The antibody Fv in this design covers a mixed surface on a PepSY domain-containing protein. The site runs from an acidic loop near the start of the target chain across a set of strands bearing lysine, arginine, tyrosine and more acidic side chains.

Target sequence: MNKLIAALLISTATLSAAAHAEDELCNVPKSEWQTQDALEQAVKEKGWEVRKIKVDEGCYEVYAKDDKGERVEAYFNPKSFEIVKMQD

Starting binder: VH: EVQLVESGGGLVQPKGSLKLSCAASGFTISSSTMNWVRQAPGKGLEWVARIGSKNEDYATYYADSVKDRFTISRDDSQSMLYLQMNNLKTEDTAMYYCVREAWPKGSNGWGQPKDYWGQGTLVTVSA VL: DIQMTQSTSSLSASLGDRVTISCRASQDIFTSVNWYQQKPDGTVKVLIYYTKNLSSGVPSRFSGSGSGTDYSLTISNLEQEDIATYFCQQRYDDPYTFGGGTKLEIK

Backbone model:
């Protein structure tokens, strides 16, 4: 837990826009992925009703109805569970 | 630039086997989902198989028409995609395309998808 | 497998026309539809992803719509370069099946 690890986290700079112009939408090694069950719990806590969860573009892709019953299609970072893309 | 070049097509008898190759260049293949799509003469497009990126642990998916007869695989170190075709049928006669889809990053953060197709390699299954 | 049906296999129109190509899924596909253009020389590209979002470099005269099982591609102000076969594809569930295609000709 030293400066080199923090400096290597700055190797996120190696993820510069030029280097990843046409990469997958999510870039998380599979070993760091949380489980699909954990994602379903997180999505349920948002009040969503999950219809389907897939893996696409290096992300969890979720088809669901939101807490108002409206359809949502969203890509979740498989480690942080942040929404990286959402479509109506 | 991105290039996808298929090879290994040819004439083969029913129940025979053939292995198709796709040489990829101009992008990092390990971060890409790769597909095989085919088109029989005079017919429409048919998706055949998909293999996920390294981050997706190379998960594979197949059309029912080829399941258990075809195997998709990749060698990221050589930037190659493969399709092993066993127990071939006359219905498998088609042009076979290697296909990559990409999400270009724009200056405003959201990209629109873009696809890349090879020129195709012809497989003819005939007695 | 989810079947995608394009009931019109060929369609003729004049330059400047507006045409609509239809696609029906065998089940609700949650708007997960792409549209592809195959030029006469055999080259293929995606035009639209997720029902309505234009791919990079695609002219705004192309548009898509639909929900549930029924989807369409609209081409306004037809140009000579729009001579092609158009395919829908569902991406809701594997395998990602294509429709049978609609061949567009300019008369």
């Amino acid at each position: 837990m030293n400066k080199l690890i923090a400096a290597l986290l700055i190797s996120t700079a190696t993820l510069s826009a030029a280097a990843h112009a046409e990469d997958e939408l999510c870039n998380v090694p599979k070993s760091e992925w949380q489980t699909q069950d954990a994602l379903e719990q997180a999505v349920k806590e948002k009040g969503w009703e999950v219809r389907k969860i897939k893996v696409d573009e290096g992300c969890y892709e979720v088809y669901a109805k939101d807490d108002k019953g409206e359809r949502v299609e969203a890509y979740f970072n498989p480690k942080s569970f942040e929404i990286v893309k959402m479509q109506d | 630039e991105v290039q996808l070049v298929e090879s290994g097509g040819g004439l083969v008898q029913p129940k025979g086997s053939l292995k198709l190759s796709c040489a990829a260049s101009g992008f990092t293949i390990s971060s890409s989902t790769m597909n095989w799509v085919r088109q029989a003469p005079g017919k429409g497009l048919e998706w055949v198989a998909r293999i996920g990126s390294k981050n997706e642990d190379y998960a594979t998916y197949y059309a029912d028409s080829v399941k258990d007869r075809f195997t998709i695989s990749r060698d990221d170190s050589q930037s190659m995609l493969y399709l092993q075709m066993n127990n071939l049928k006359t219905e498998d006669t088609a042009m076979y395309y290697c296909v990559r889809e990409a999400w270009p990053k724009g200056s405003n953060g959201w990209g629109q998808p873009k696809d890349y197709w090879g020129q195709g390699t012809l497989v003819t299954v005939s007695a | 497998d989810i079947q995608m049906t394009q009931s019109t296999s060929s369609l003729s129109a004049s330059l400047g026309d507006r045409v609509t190509i239809s696609c029906r899924a065998s089940q609700d596909i949650f708007t997960s539809v792409n549209w592809y253009q195959q030029k006469p020389d055999g080259t293929v590209k995606v035009l639209i992803y997720y029902t309505k979002n234009l791919s990079s470099g695609v002219p705004s005269r192309f548009s898509g719509s639909g929900s549930g099982t029924d989807y369409s591609l609209t081409i306004s102000n037809l140009e000579q370069e729009d001579i092609a076969t158009y395919f829908c594809q569902q991406r809701y569930d594997d395998p990602y099946t294509f429709g049978g295609g609609t061949k567009l000709e300019i008369k």

Every structure and every change in binding here is computed, not measured. Numbering runs sequentially along each chain rather than by an antibody scheme. Each mutant is built on, and compared with, the best design so far: the parent.

## Two glycines and a glutamate

Heavy-chain Gly52 in CDR-H2, and Glu101 and Gly111 in CDR-H3, make no steady target contact. Is heavy-chain Gly52→His/Glu101→Val/Gly111→Pro better, worse or a tie?

Better, by prediction, and it becomes the parent. Pro111 packs against target Leu25 and makes a backbone hydrogen bond to Lys85, while His52 and Val101 only graze the target. Proline may stiffen the loop, and losing Glu101 may ease repulsion near target Glu57, but neither effect is isolated.

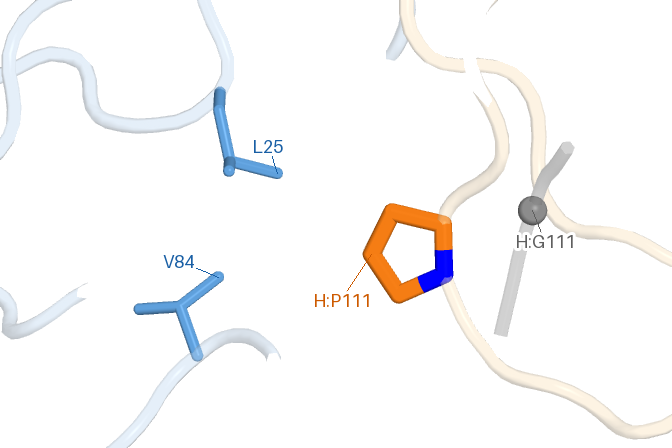
Heavy-chain Gly111→Pro by target Leu25 and Val84, with the old binder laid onto the new pose (old side chain gray, new orange, target blue). Dashes in these pictures mark polar contacts in a single prediction; the text counts only contacts that most of the models share.

## Around target Tyr63

Heavy-chain Ser32 brushes target Glu24. Light-chain Ser32 hydrogen-bonds to target Tyr63, and light-chain Tyr92 lies against target Lys52 and Tyr63. What happens with heavy-chain Ser32→Arg and light-chain Ser32→Trp/Tyr92→Met?

Predicted binding gets much weaker, with no reliable pose. Tryptophan may be too large for the serine's place.

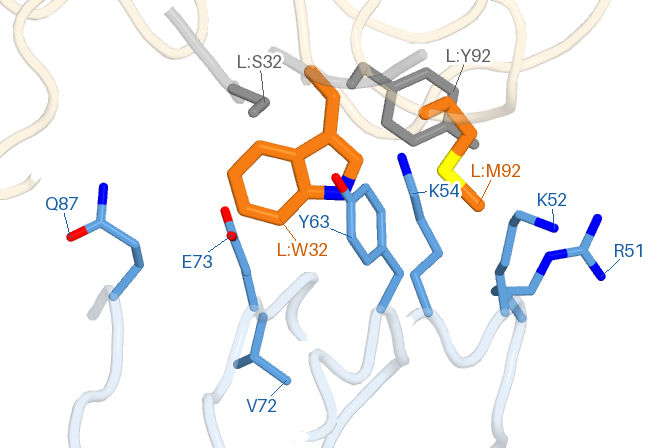
Light-chain Ser32→Trp/Tyr92→Met near target Lys52, Lys54 and Tyr63.

## Three polar side chains

Heavy-chain Thr33 hydrogen-bonds to target Glu24, which heavy-chain His52 grazes. Light-chain Tyr50 rests on target Glu73 and Gln87. After heavy-chain Thr33→Ile/His52→Phe and light-chain Tyr50→Phe, how does the binder compare?

It is predicted to bind far worse and has no dependable pose. All three edits remove polar groups beside acidic target residues, a plausible cost.

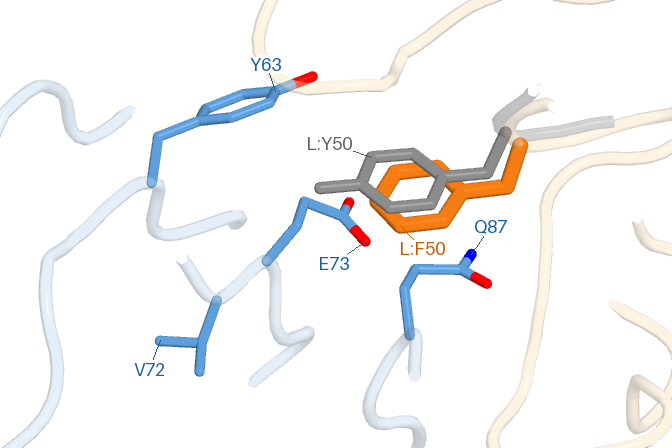
Light-chain Tyr50→Phe, laid onto the parent's pose, near target Glu73 and Gln87.

## Two serines and an arginine

Heavy-chain Ser31 touches target Asp23 and Glu24. Light-chain Ser32 bonds to target Tyr63, and light-chain Arg91 forms a salt bridge with target Asp56. Does heavy-chain Ser31→Phe with light-chain Ser32→Gln/Arg91→Leu make the binder less effective?

Yes, in the prediction. Phe31 reaches target His20 and Gln32 keeps the Tyr63 bond, but Leu91 cannot form the salt bridge, which may outweigh the gain.

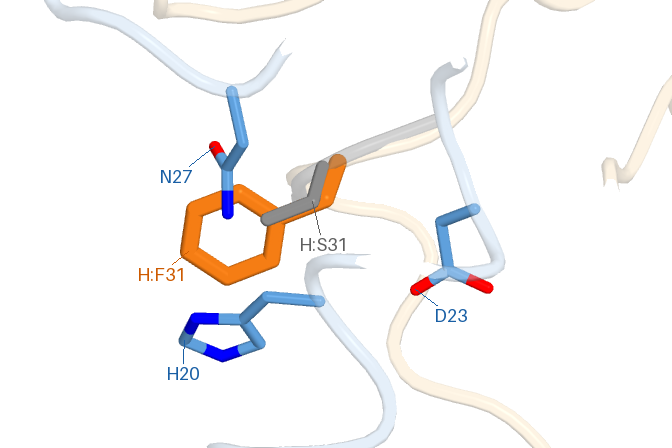
Heavy-chain Ser31→Phe near target His20, Asp23 and Asn27.

## Ser31, Lys105 and Tyr50

Heavy-chain Ser31 still touches target Asp23 and Glu24, heavy-chain Lys105 has no steady partner, and light-chain Tyr50 rests on target Glu73 and Gln87. Can heavy-chain Ser31→Ala/Lys105→Arg with light-chain Tyr50→Ser out-bind the parent?

It is predicted to, and these edits carry forward. Ala31 packs against target Glu24 and Asn27, while Arg105 stays unpartnered. Ser50 hydrogen-bonds to target Glu73 and, through backbone, Gln87, so a small hydroxyl may suit this polar patch better than a ring.

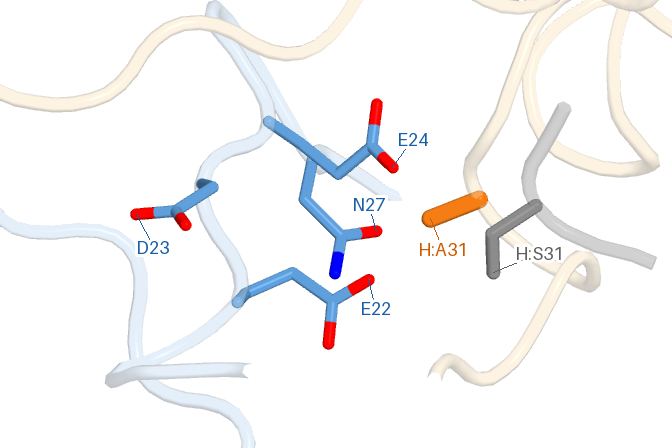
Heavy-chain Ser31→Ala near target Asp23, Glu24 and Asn27.

## Three starting residues

Heavy-chain Ala31 meets target Glu24 and Asn27, Val101 grazes target Glu57, and Pro111 holds target Leu25 and Lys85. Where does heavy-chain Ala31→Ser/Val101→Glu/Pro111→Gly land: better, worse or tied?

Far worse, as computed, and the pose shifts. Ser31 bonds to target Asp23, but Gly111 loses the proline's contacts and Glu101 sits close to target Asp56 and Glu57. Charge repulsion and a looser loop probably contribute.

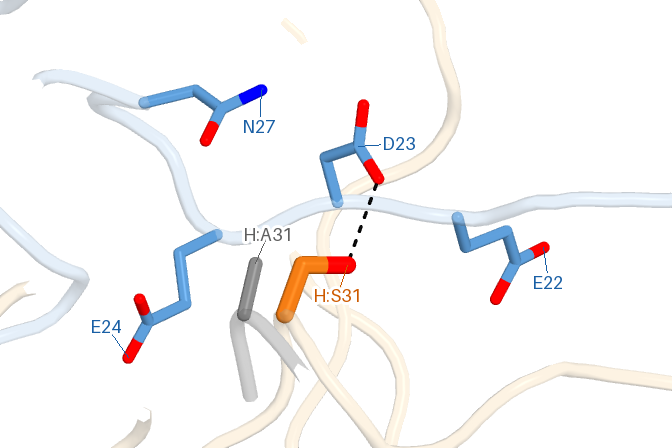
Heavy-chain Ala31→Ser near target Asp23, Glu24 and Asn27.

## The CDR-L1 ring

Light-chain Phe30 packs against target Arg51, Tyr63, Ala64 and Arg71. Light-chain Asp93 pairs with target Lys52, and heavy-chain Ala102 skims target Asp23. What does heavy-chain Ala102→Met with light-chain Phe30→Leu/Asp93→Asn do?

Modelled binding drops sharply. Met102 reaches target Glu22, but Leu30 loses Ala64 and Arg71, and Asn93 reduces the salt bridge to a hydrogen bond. Leucine probably cannot cover the ring's broad footprint.

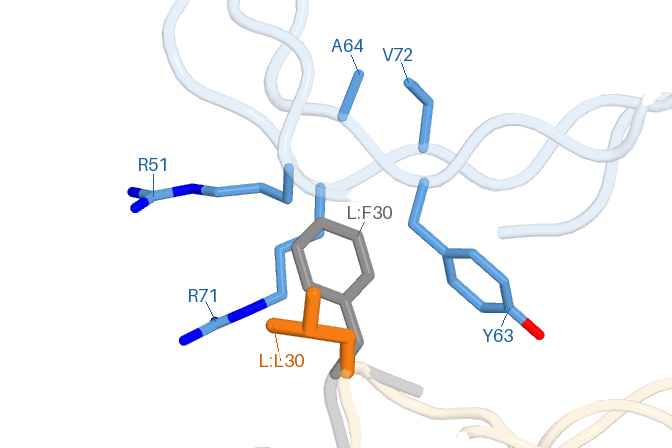
Light-chain Phe30→Leu among target Arg51, Tyr63, Ala64 and Arg71.

## Beside target Lys52

Light-chain Ser32 and Tyr92 both touch target Tyr63, while Tyr92 and Asp93 engage target Lys52. How does light-chain Ser32→Val/Tyr92→Arg/Asp93→Pro compare with the parent?

Predicted binding is far worse, and no convincing pose emerges. Removing a hydroxyl and an acid while adding positive charge beside the lysine could all hurt.

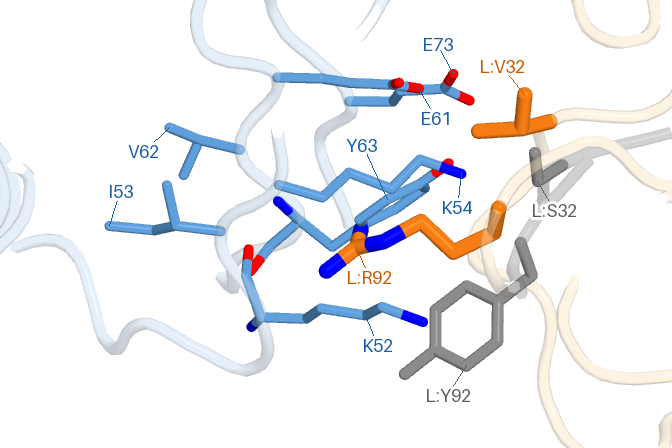
Light-chain Tyr92→Arg/Ser32→Val, laid onto the parent's pose, near target Lys52, Lys54 and Tyr63.

## CDR-H2 and Tyr96

Heavy-chain His52 touches target Val55, heavy-chain Asp57 pairs with target Lys30, and light-chain Tyr96 hydrogen-bonds to target Lys54 and Asp56. Is the binder less effective with heavy-chain His52→Phe/Asp57→Asn and light-chain Tyr96→Gln?

Yes, it is expected to be. Phe52 keeps the Val55 contact, but Asn57 lets go and Gln96 scarcely reaches Lys54. The lost polar links are the likely cost.

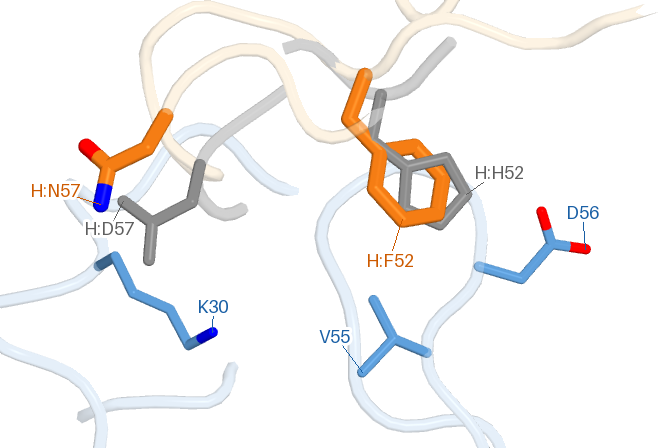
Heavy-chain His52→Phe/Asp57→Asn near target Lys30, Val55 and Asp56.

## Three hydrogen bonds

Heavy-chain Ser32 and Asn55 bond to target Glu24 and Asn27 respectively, and light-chain Ser32 to target Tyr63. Can heavy-chain Ser32→Lys/Asn55→Asp with light-chain Ser32→Ile beat the parent?

No, the prediction falls far short, without a trustworthy pose. Both serine sites may be cramped, and Asp55 brings negative charge toward an acidic loop.

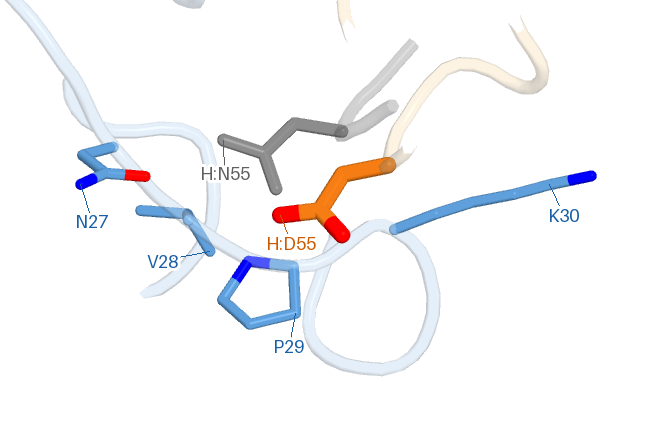
Heavy-chain Asn55→Asp, laid onto the parent's pose, near target Asn27, Val28 and Lys30.

## Two light-chain tyrosines

Light-chain Thr31 grazes target Glu73 and Gln87, framework Tyr49 bonds to target Tyr75, and Tyr92 packs against target Lys52 and Tyr63. Is light-chain Thr31→Val/Tyr49→Pro/Tyr92→Arg a gain, a loss or a tie?

A predicted loss. Val31 packs against target Gln87, but Pro49 loses its partner. Arg92 keeps the tyrosine's backbone bonds while placing like charge near target Lys52, which is probably unfavorable.

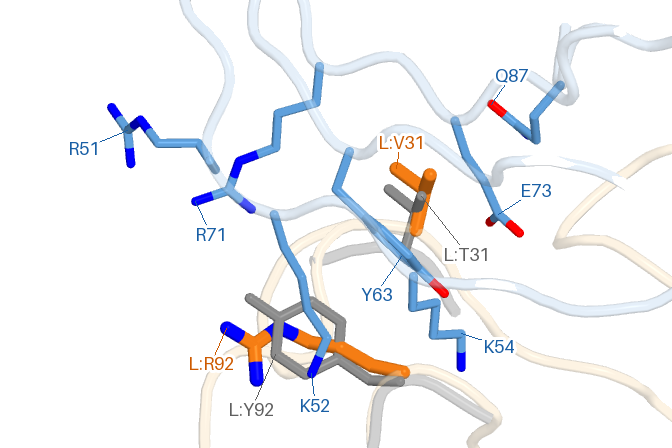
Light-chain Tyr92→Arg/Thr31→Val near target Lys52, Tyr63 and Gln87.

## Changing charges

Heavy-chain Arg100 pairs with target Glu24, light-chain Ser50 bonds to target Glu73, and light-chain Asp93 pairs with target Lys52. What follows from heavy-chain Arg100→Phe and light-chain Ser50→Glu/Asp93→Trp?

Computed binding weakens greatly, and the pose is uncertain. Two salt bridges become impossible, and Glu50 would likely face another glutamate.

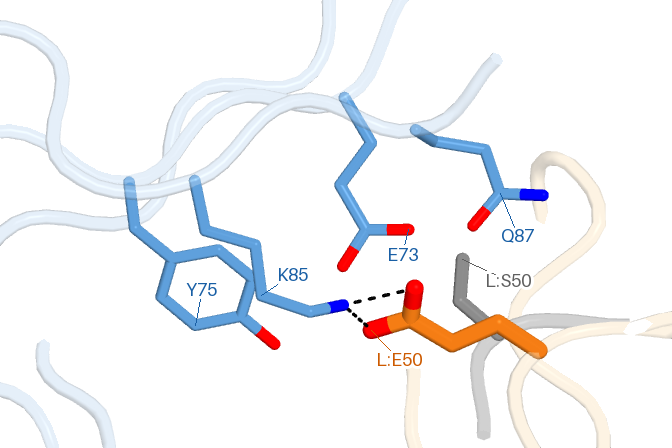
Light-chain Ser50→Glu near target Glu73, Tyr75 and Gln87.

## Three lysines

Heavy-chain Arg105 has no steady contact. Light-chain Asn53 bonds to the backbone of target Asp88, and light-chain Arg91 pairs with target Asp56 and Glu57. How does heavy-chain Arg105→Lys with light-chain Asn53→Lys/Arg91→Lys measure up?

It binds worse in the model. Lys105 stays unpartnered and Lys53 trades its bond for packing against target Gln87. Lys91 loses both salt bridges, suggesting that arginine's reach and shape matter as well as its charge.

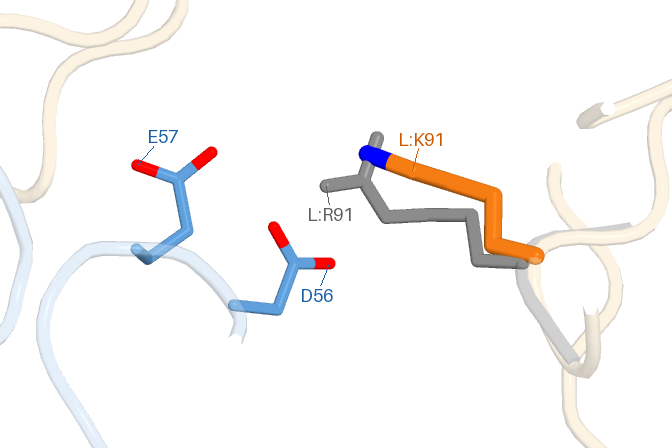
Light-chain Arg91→Lys near target Asp56 and Glu57.

## Tyr49, Tyr92 and Asn108

Heavy-chain Asn108 has no steady partner, light-chain Tyr49 bonds to target Tyr75, and light-chain Tyr92 grips target Lys52 and Tyr63. Does heavy-chain Asn108→Leu with light-chain Tyr49→Leu/Tyr92→Met weaken the binder?

Yes, by prediction, and the pose moves. Neither leucine makes steady contact. Met92 keeps the packing but loses backbone bonds to target Lys52 and Lys54, so the ring may help position CDR-L3.

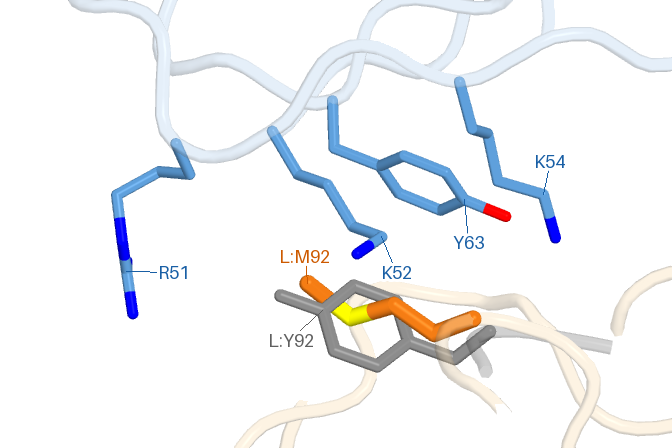
Light-chain Tyr92→Met near target Lys52, Lys54 and Tyr63.

## Thr33, Phe30 and Arg91

Heavy-chain Thr33 skims target Glu57. Light-chain Phe30 spans target Arg51, Tyr63, Ala64 and Arg71, and light-chain Arg91 pairs with target Asp56 and Glu57. Can heavy-chain Thr33→Ser with light-chain Phe30→Leu/Arg91→Tyr outdo the parent?

No, it is predicted to fall well short, in a shifted pose. Ser33 bonds to target Glu24 and Tyr91 to target Glu73. These apparently cannot offset the lost salt bridges and Leu30's smaller footprint.

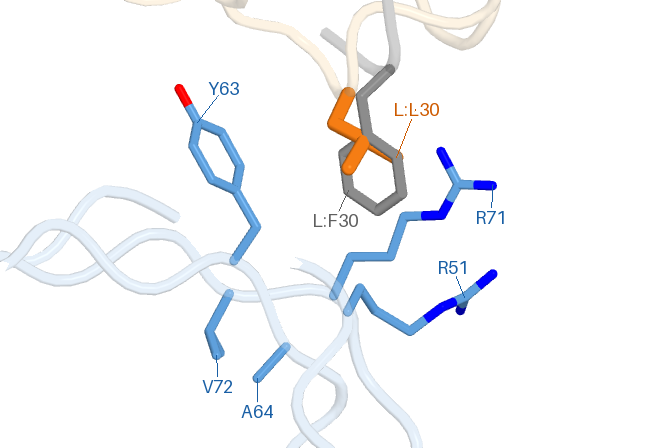
Light-chain Phe30→Leu near target Arg51, Tyr63 and Arg71.

## Two aspartates and a methionine

Heavy-chain Ala102 skims target Asp23, light-chain Asn53 bonds to target Asp88, and light-chain Tyr96 to target Lys54 and Asp56. Is heavy-chain Ala102→Asp with light-chain Asn53→Asp/Tyr96→Met better, worse or level?

Much worse, as modelled, with no credible pose. Each new aspartate would probably sit near a target aspartate, and methionine lacks tyrosine's hydroxyl.

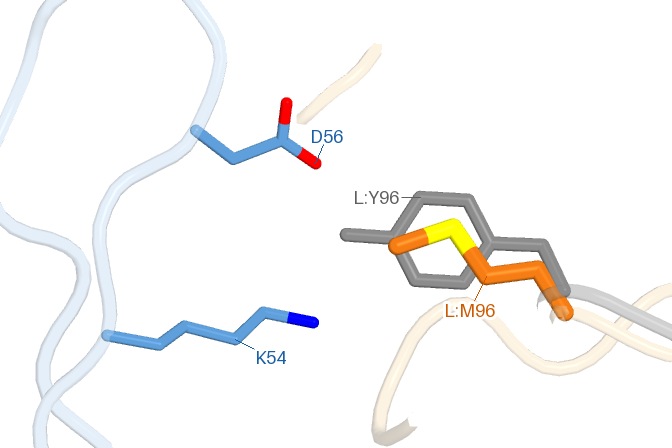
Light-chain Tyr96→Met, laid onto the parent's pose, near target Lys54 and Asp56.

## At the margins

Heavy-chain Ile29 and light-chain Pro95 make no steady contact, and light-chain Lys52 grazes target Gln87. What happens with heavy-chain Ile29→Phe and light-chain Lys52→Ser/Pro95→Leu?

Predicted binding improves, and the edits are kept. Ser52 only brushes target Gln87 and Asp88, and the other two remain unengaged. Elsewhere, heavy-chain Glu56 gains contact with target Gly58, while light-chain Arg91 loses target Asp56. The contacts offer no clear explanation, though the loops may settle differently.

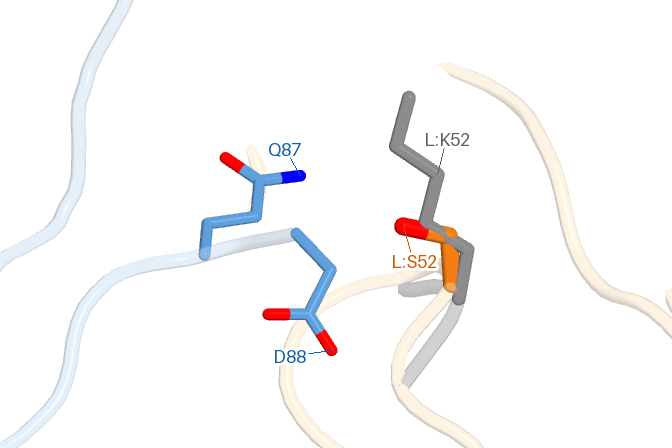
Light-chain Lys52→Ser near target Gln87 and Asp88.

## What this target wants

That last mutant is the best overall, predicted to bind far better than the start. It carries heavy-chain Ile29→Phe/Ser31→Ala/Gly52→His/Glu101→Val/Lys105→Arg/Gly111→Pro and light-chain Tyr50→Ser/Lys52→Ser/Pro95→Leu.

Final binder: VH: EVQLVESGGGLVQPKGSLKLSCAASGFTFSASTMNWVRQAPGKGLEWVARIHSKNEDYATYYADSVKDRFTISRDDSQSMLYLQMNNLKTEDTAMYYCVRVAWPRGSNGWPQPKDYWGQGTLVTVSA VL: DIQMTQSTSSLSASLGDRVTISCRASQDIFTSVNWYQQKPDGTVKVLIYSTSNLSSGVPSRFSGSGSGTDYSLTISNLEQEDIATYFCQQRYDDLYTFGGGTKLEIK

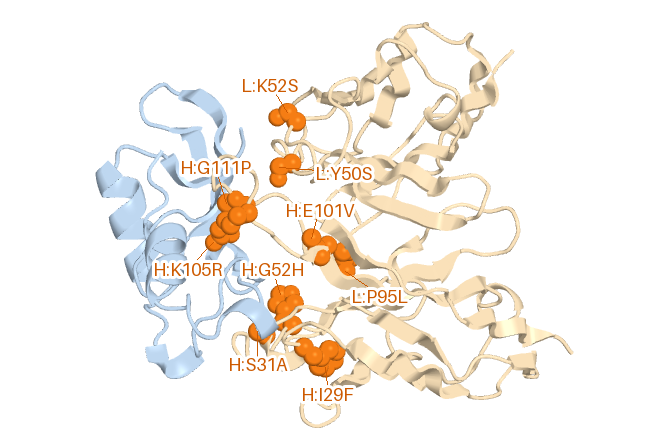
The final complex, target pale blue and binder pale orange, with side chains that differ from the start as orange spheres.

Because edits came in threes, single-position preferences are inferences. On the light chain, the predictions favor aromatic Phe30 and Tyr92 around target Tyr63, with small hydroxyls at Ser32 and Ser50. They also favor Arg91 facing target Glu57, Tyr96 bonding to target Asp56, and Asp93 near the target's lysines.

On the heavy chain, they favor Arg100 and Ser32 toward target Glu24, Asp57 toward target Lys30, neutral Val101, and Pro111 against target Leu25. Heavy-chain Trp103 and Trp110, never edited, pack around target Lys85.

The predictions argue against bulk at either chain's Ser32, against stripping hydrogen-bonding groups from polar patches, and against like charges: acids near target Asp23, Glu57, Glu73 or Asp88, or a base beside target Lys52.